# Mutations in a nanobody designed against a hemerythrin-like protein

The target is a hemerythrin-like domain-containing protein from a Desulfobulbaceae bacterium.

Target sequence: MNTISIHWTPDLAVGITEIDDQHRQLFSLLADFYTNLQKGAGRDVLAKMLEDLMTYAGQHFIAEEAYLKDHPDLAQHRQQHYSFIKQMNQFERDYLLGNISLSVDMVKYVTNWLQGHISDIDKEFFSSMQSKAE

Starting nanobody, numbered sequentially along the chain: QVQLQESGGGLVQPGGSLRLSCAASGFIFEAAIMRWYRQAPGEEREFVAFIRSAFGSTNYADSVKGRFTISRDNGKNTLYLQMNSLKPEDTAVYFCVASLFKRPDSWGQGTQVTVSS

This is the structural model for those sequences.
């Protein structure tokens, strides 16, 4: 069995409680989806779980961008969020049309994107905002 | 309580246009993925289009792509579907659907669209 590591870890913390809680919730939703996918859960169950993941991700990005509203490179950060949502929009469309062959690849994509985005981008942006406020 | 009320359906000739509206209340409209589904007599409900609040990203079923346009006005809590170049196979009841986090989808009552000469 090829397992994907889907865990929030303390080294991903950005130092804002609301945002760190939301990152943890995103990993939890993704882990739940992957577990149910591997168990052979029904199409309706997986569809609702995918909808919940995408709804929460959108709400999270809006909240995160609000915290970063004064960051000079916010537009670049927002573009990364847009590109992710655009890609996930395509995965959801394929799933709604009955093409479920993309589900495992989606989990790998989302996991890698989320870990990389938080560790390489979110942490830098939030650290930069704290230095600016000084 | 979630309330979704569709309007704008009717009888139209092939090649014609209709604009459907869905007035929403009882939830934070910006928090929902808004969708259109349709159901022809004797058929299962069929996905038509959705639009996310985040970035206004949209998707369409292949059968309507290029002819239908989904949009939302968050200031008016209203979802729209502009339907152009209508065909007889577009005849169906059209449903407004709100997808909210960790809640069952909320469905409107539907509005009938009939494309016939």
């Amino acid at each position: 069995m090829n397992t994907i590591s889907i865990h929030w870890t303390p080294d991903l913390a950005v130092g804002i409680t609301e945002i760190d809680d939301q990152h943890r919730q995103l990993f939890s939703l993704l882990a739940d989806f992957y577990t149910n996918l591997q168990k052979g859960a029904g199409r309706d169950v997986l569809a609702k779980m995918l909808e919940d993941l995408m709804t929460y991700a959108g709400q999270h990005f809006i909240a995160e961008e609000a915290y970063l509203k004064d960051h000079p490179d916010l537009a670049q950060h927002r573009q990364q969020h847009y590109s992710f949502i655009k890609q996930m929009n395509q995965f959801e469309r394929d799933y709604l049309l009955g093409n479920i062959s993309l589900s495992v690849d989606m989990v790998k994509y989302v996991t890698n994107w989320l870990q990389g985005h938080i560790s390489d981008i979110d942490k830098e942006f939030f650290s930069s905002m704290q230095s600016k406020a000084e | 309580q979630v309330q979704l009320q569709e309007s704008g359906g009717g009888l139209v000739q092939p090649g014609g246009s209709l604009r459907l509206s869905c007035a929403a209340s009882g939830f934070i409209f910006e928090a929902a993925i808004m969708r259109w589904y349709r159901q022809a007599p004797g058929e299962e409900r069929e996905f038509v289009a959705f639009i996310r609040s985040a970035f206004g990203s949209t998707n369409y079923a292949d059968s309507v792509k290029g002819r239908f346009t989904i949009s939302r006005d968050n200031g008016k809590n209203t979802l729209y579907l502009q339907m152009n170049s209508l065909k007889p196979e577009d005849t169906a009841v059209y449903f407004c659907v709100a997808s909210l986090f960790k809640r069952p989808d909320s469905w409107g009552q539907g509005t009938q669209v009939t494309v016939s000469s």

All structures and effects described here are computed by a structure prediction model, not measured, and real binding may differ.

1. S53P+S57V+L100Q is predicted to be beneficial and becomes the working design. In the nanobody's CDR2, S57 only grazes target Y82, I85 and N89, whereas the branched, nonpolar V57 rests against all three. Position 53 makes no stable contact as serine or proline, and in CDR3, Q100 keeps the backbone hydrogen bond that L100 makes to target K48. Better packing at 57 is a plausible cause, but the three mutations are not separated.

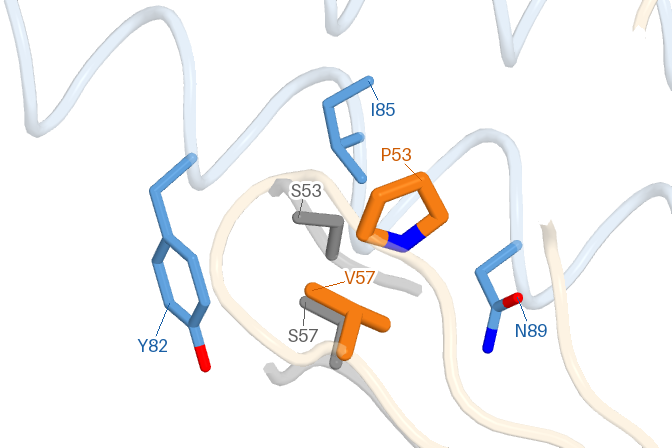
S57V and S53P near target Y82, I85 and N89, with old side chains in gray, new ones in orange and target residues in blue. The close-ups each come from a single predicted structure, whose polar contacts are dashed; some don't hold up in repeat predictions, and the text doesn't count them.

2. N59K+F101Y+R103D comes out far behind in the prediction and is discarded. The model cannot place this nanobody reliably, so its new contacts are unknown. In the working design, N59 of CDR2 lies against target R93, F101 of CDR3 sits among target L29, D52, T55 and Y56, and the R103 backbone bonds to target K48. A lysine beside an arginine could be repelled, and a tyrosine hydroxyl could crowd the site of F101, but neither can be singled out.

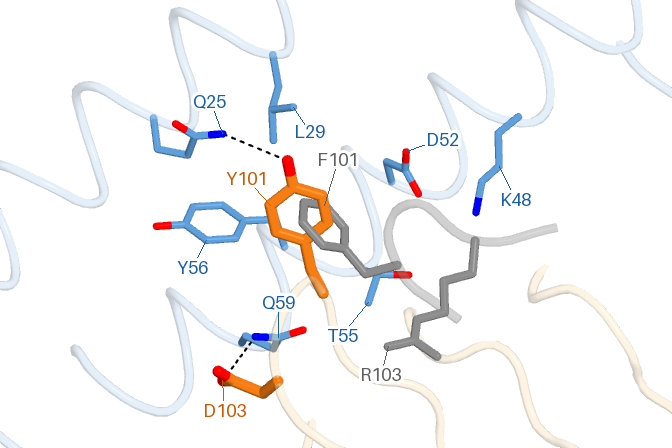
F101Y and R103D, with target L29, K48, D52, T55 and Y56.

3. With R52F+S99K+R103Q, computed binding goes up, and all three mutations are carried forward. R52 in CDR2 touches target M54, hydrogen-bonds to N89 and forms a salt bridge with E92. F52 gives up those polar bonds and lays its ring against target M54, T55, I85 and N89. In CDR3, K99 forms a salt bridge with target E51, which serine hardly reaches, while Q103 retains the backbone bond to target K48. Nanobody F47 also gains target L96, and nanobody T58 loses its backbone bond to target N89. Both the nonpolar packing and the new charge pair may contribute.

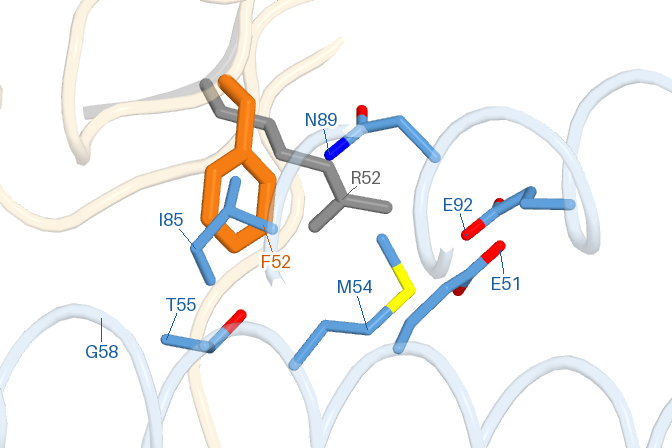
R52F among target M54, T55, I85, N89 and E92.

4. R35H+F52Q+V57L is predicted to be neutral, and the working design stays as it is. In CDR1, the shorter, mostly uncharged H35 loses the salt bridges that R35 makes with target E51 and E92. Q52 hydrogen-bonds to target N89 and E92 but leaves T55 and I85. L57 still covers target Y82 and I85, exchanging N89 for K86. Gains and losses may cancel, so none of these mutations is shown to be neutral alone.

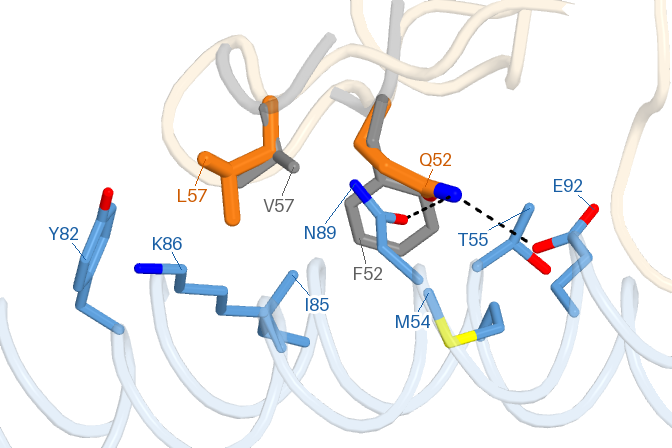
F52Q and V57L, with target M54, Y82, I85, K86, N89 and E92.

5. A31G+F50P+F101M is expected to hurt considerably and is dropped. The ring of F50 in CDR2 lies on target N89 and L96, while proline only brushes N89 and removes a backbone NH from a β-strand. M101 keeps the target neighbors of F101 and adds T55, and the G31 backbone in CDR1 bonds to target Q59. Losing F50 is the likeliest cause, although it is not tested alone. New contacts with target I62, E65 and Q90 do not compensate.

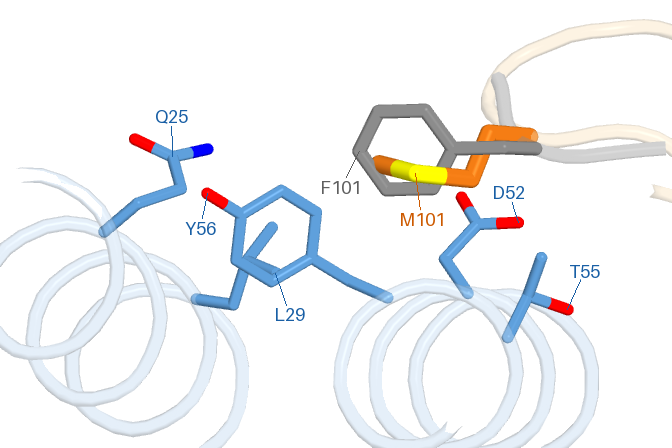
F101M beside target Q25, L29, D52, T55 and Y56.

6. A54N comes out ahead in the prediction and joins the working design. A54 in CDR2 simply rests on target G58. Asparagine keeps that contact and adds a hydrogen bond to the G58 backbone. Glycine leaves the helix backbone exposed, which probably suits a short polar side chain. Elsewhere, nanobody F47 reaches target L97 and nanobody F101 reaches target T55.

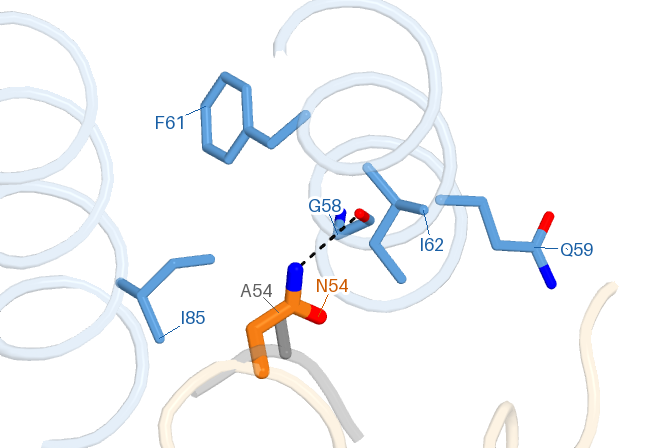
A54N beside target G58, Q59, F61 and I62.

7. For E30S+N54A+D105R, computed binding goes down sharply, and the design is set aside. A54 loses the bond to target G58 and lies against I62 instead, which S30 in CDR1 also grazes. In CDR3, R105 turns a like-charge approach to target E51 into a salt bridge. However, framework F47 leaves target L96 and L97, and nanobody F50 leaves target R93. Reversing the helpful A54N probably accounts for some of the loss, but this design cannot apportion it.

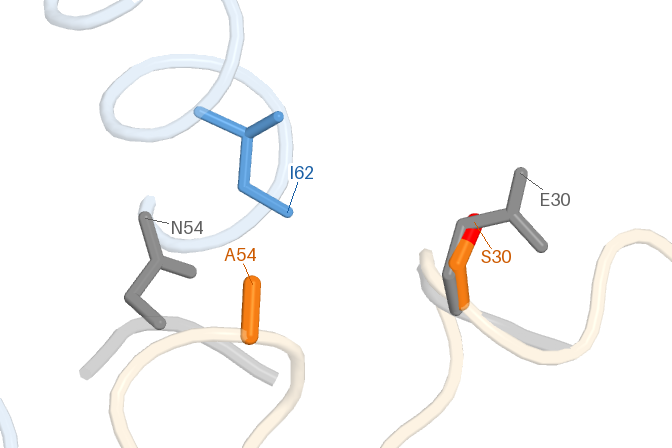
N54A and E30S near target I62, with the old nanobody laid onto the new pose.

8. F52R+N54D+D105E is predicted to be strongly deleterious and is not kept. No dependable pose emerges. The mutations put a charge at 52, where phenylalanine covers target M54, I85 and N89, and lengthen the acid near target E51. Aspartate at 54 also lacks the amide hydrogens of asparagine, which may be needed for the bond to target G58. Any of these changes could be responsible.

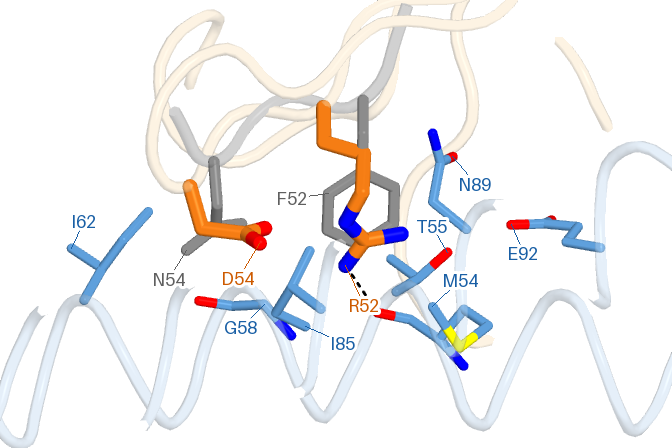
F52R and N54D, with target M54, G58, I62, I85, N89 and E92.

9. D105R alone falls far behind the working design in the prediction and is rejected. Arginine again replaces the apparent repulsion from target E51 with a salt bridge. As in design 7, nanobody F47 loses target L96 and L97 and nanobody F50 loses target R93, while contacts grow around target T55, G58 and I62. This suggests that the nanobody shifts, giving up packing that is worth more than the new charge pair.

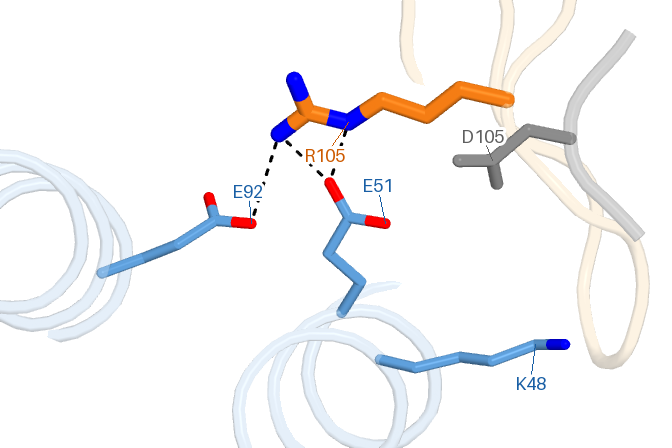
D105R near target K48, E51 and E92.

10. E30S alone is expected to hurt greatly, so E30 stays. Neither glutamate nor serine holds a lasting contact with the target here, and the only interface change is that nanobody F55 loses target R78. The contacts do not explain so large an effect. Together with design 9, the result shows that two of the mutations in design 7 are each unfavorable in the model.

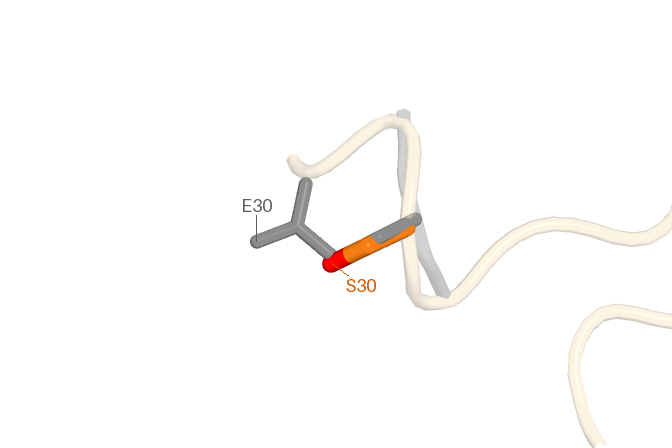
E30S, with no target residue close enough to be drawn.

11. D105T lowers computed binding and is also left out. Threonine removes the negative charge near target E51 but makes no stable contact of its own. Since both threonine and arginine do worse than aspartate, the acid probably serves a purpose, perhaps attracting the nearby target K48.

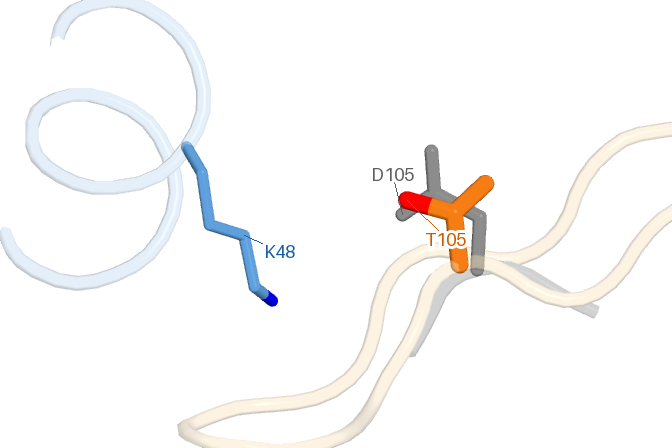
D105T near target K48.

12. F52L is expected to help and enters the working design. Leucine keeps the contacts of phenylalanine with target M54, I85 and N89 and adds M88 and E92. The smaller, branched side chain may fit between the target helices better than a flat ring. CDR1 also engages more closely, with nanobody I28, E30 and A31 meeting target Q59, I62 and G58, respectively. The gain comes despite CDR3 losing its salt bridge to target E51, a backbone bond to K48 and a contact with T55.

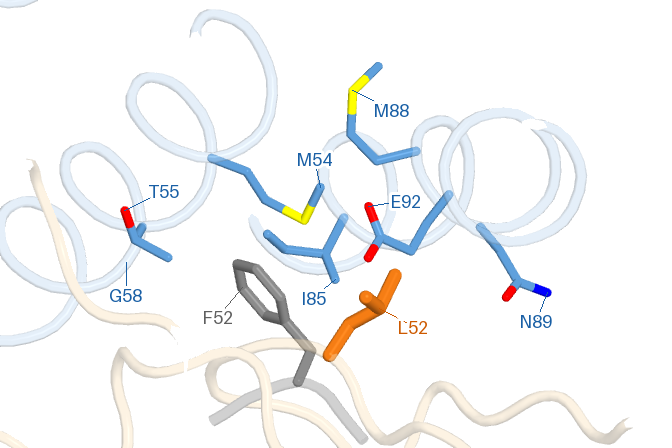
F52L among target M54, I85, M88, N89 and E92.

13. F55A is predicted to be highly deleterious and is discarded. F55 in CDR2 sits against target H81, Y82 and I85, a ring-rich surface that suits an aromatic partner. With only a methyl group left there, the model finds no trustworthy arrangement of the complex. The phenyl ring therefore appears to be a main anchor.

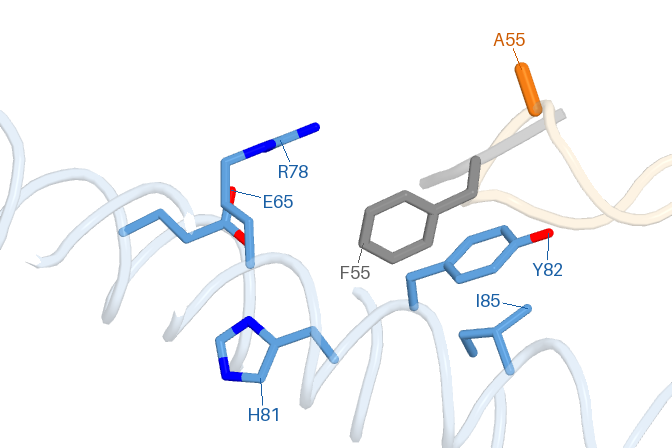
F55A near target H81, Y82 and I85, with the variant laid onto the working design's pose.

14. F55Y sends computed binding far down, and phenylalanine is retained. Tyrosine keeps the contacts with target H81, Y82 and I85 and adds a hydrogen bond to E65. Yet the CDR1 contacts gained in design 12 disappear, and framework K65 comes close to the like-charged target R93. Accommodating the hydroxyl may displace the nanobody, at a cost that renewed CDR3 bonds to target E51 and K48 do not repay.

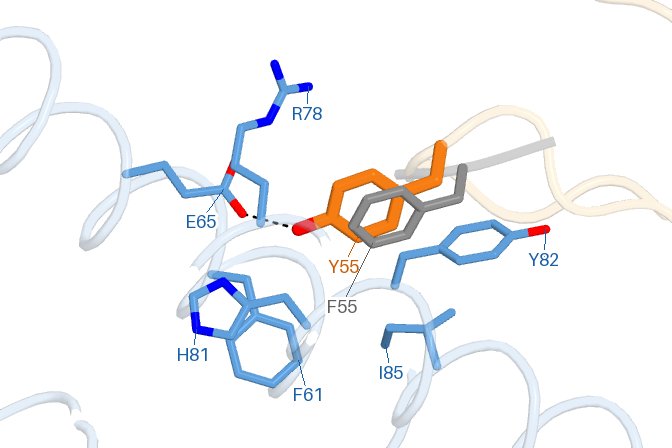
F55Y among target E65, H81, Y82 and I85.

15. P53G comes out behind in the prediction and is not adopted. P53 now touches target M54, and glycine loses that contact. Nanobody I28, A31 and R35 also part from target Q59, G58 and L96, respectively. Proline restricts backbone motion while glycine frees it, so P53 may help hold CDR2 in shape as well as supplying a nonpolar contact.

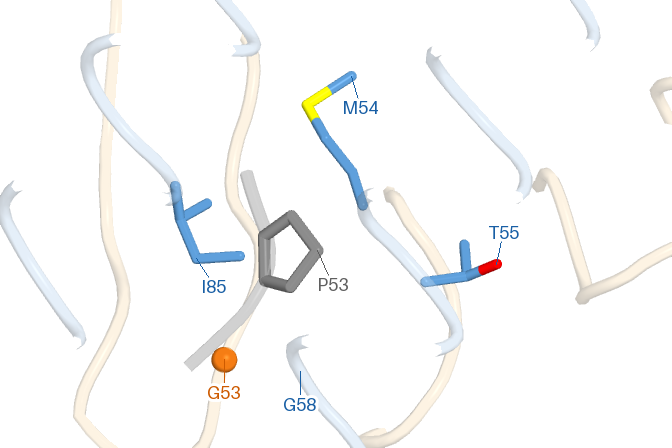
P53G near target M54, T55, G58 and I85.

16. E30F+L52F+N54F is expected to hurt, leaving the working design unchanged. F30 loses the contact that E30 makes with target I62. F52 gains target T55 but gives up M88 and E92. F54 spreads over target G58, Q59 and I62 without the backbone hydrogen bond, and nanobody I28 and A31 lose their contacts with that helix. The result agrees with the earlier preferences for L52 and N54, although the individual costs are unresolved.

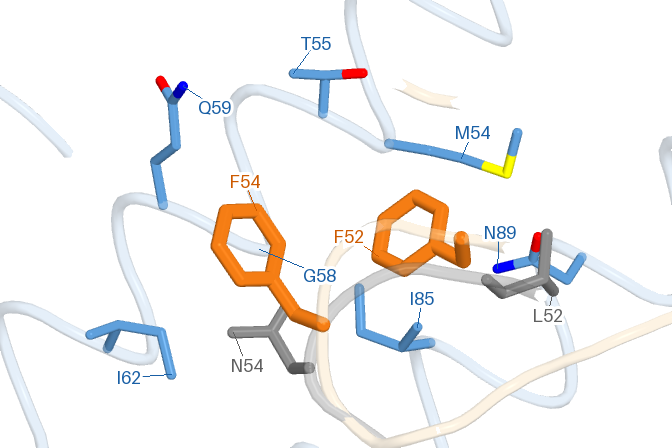
L52F and N54F, with target M54, T55, G58, Q59, I62, I85 and N89.

Design 12 is the best overall, with a confidently modelled interface and much better predicted binding than the start. It carries R52L+S53P+A54N+S57V+S99K+L100Q+R103Q.

Final sequence: QVQLQESGGGLVQPGGSLRLSCAASGFIFEAAIMRWYRQAPGEEREFVAFILPNFGVTNYADSVKGRFTISRDNGKNTLYLQMNSLKPEDTAVYFCVAKQFKQPDSWGQGTQVTVSS

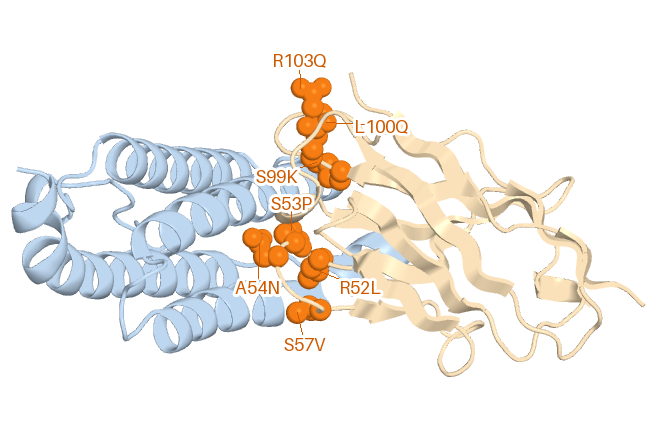
The final complex, with the target in pale blue, the nanobody in pale orange and side chains that differ from the start as orange spheres.

Against this helical surface, the predictions favor a closely fitted, largely nonpolar CDR2. The clearest preferences are leucine at 52 against target M54, I85 and M88, proline at 53, asparagine at 54 bonding to the target G58 backbone, and phenylalanine at 55 against target H81, Y82 and I85. With less direct support, they favor a branched nonpolar residue at 57, aromatic rings at 47 and 50 over target L96, and F101 by target L29 and Y56.

Around this core, the favored design sets R35 and K99 against the acidic target E51, E92 and D52, and N59 and D62 against target R93. It also keeps E30 and D105, the latter paired with target K48 in the final model. The predictions argue against shrinking or hydroxylating F55, putting glycine at 53, or replacing those two acids. They also discourage judging a mutation by one new bond, since D105R and F55Y each add one while losing packing elsewhere.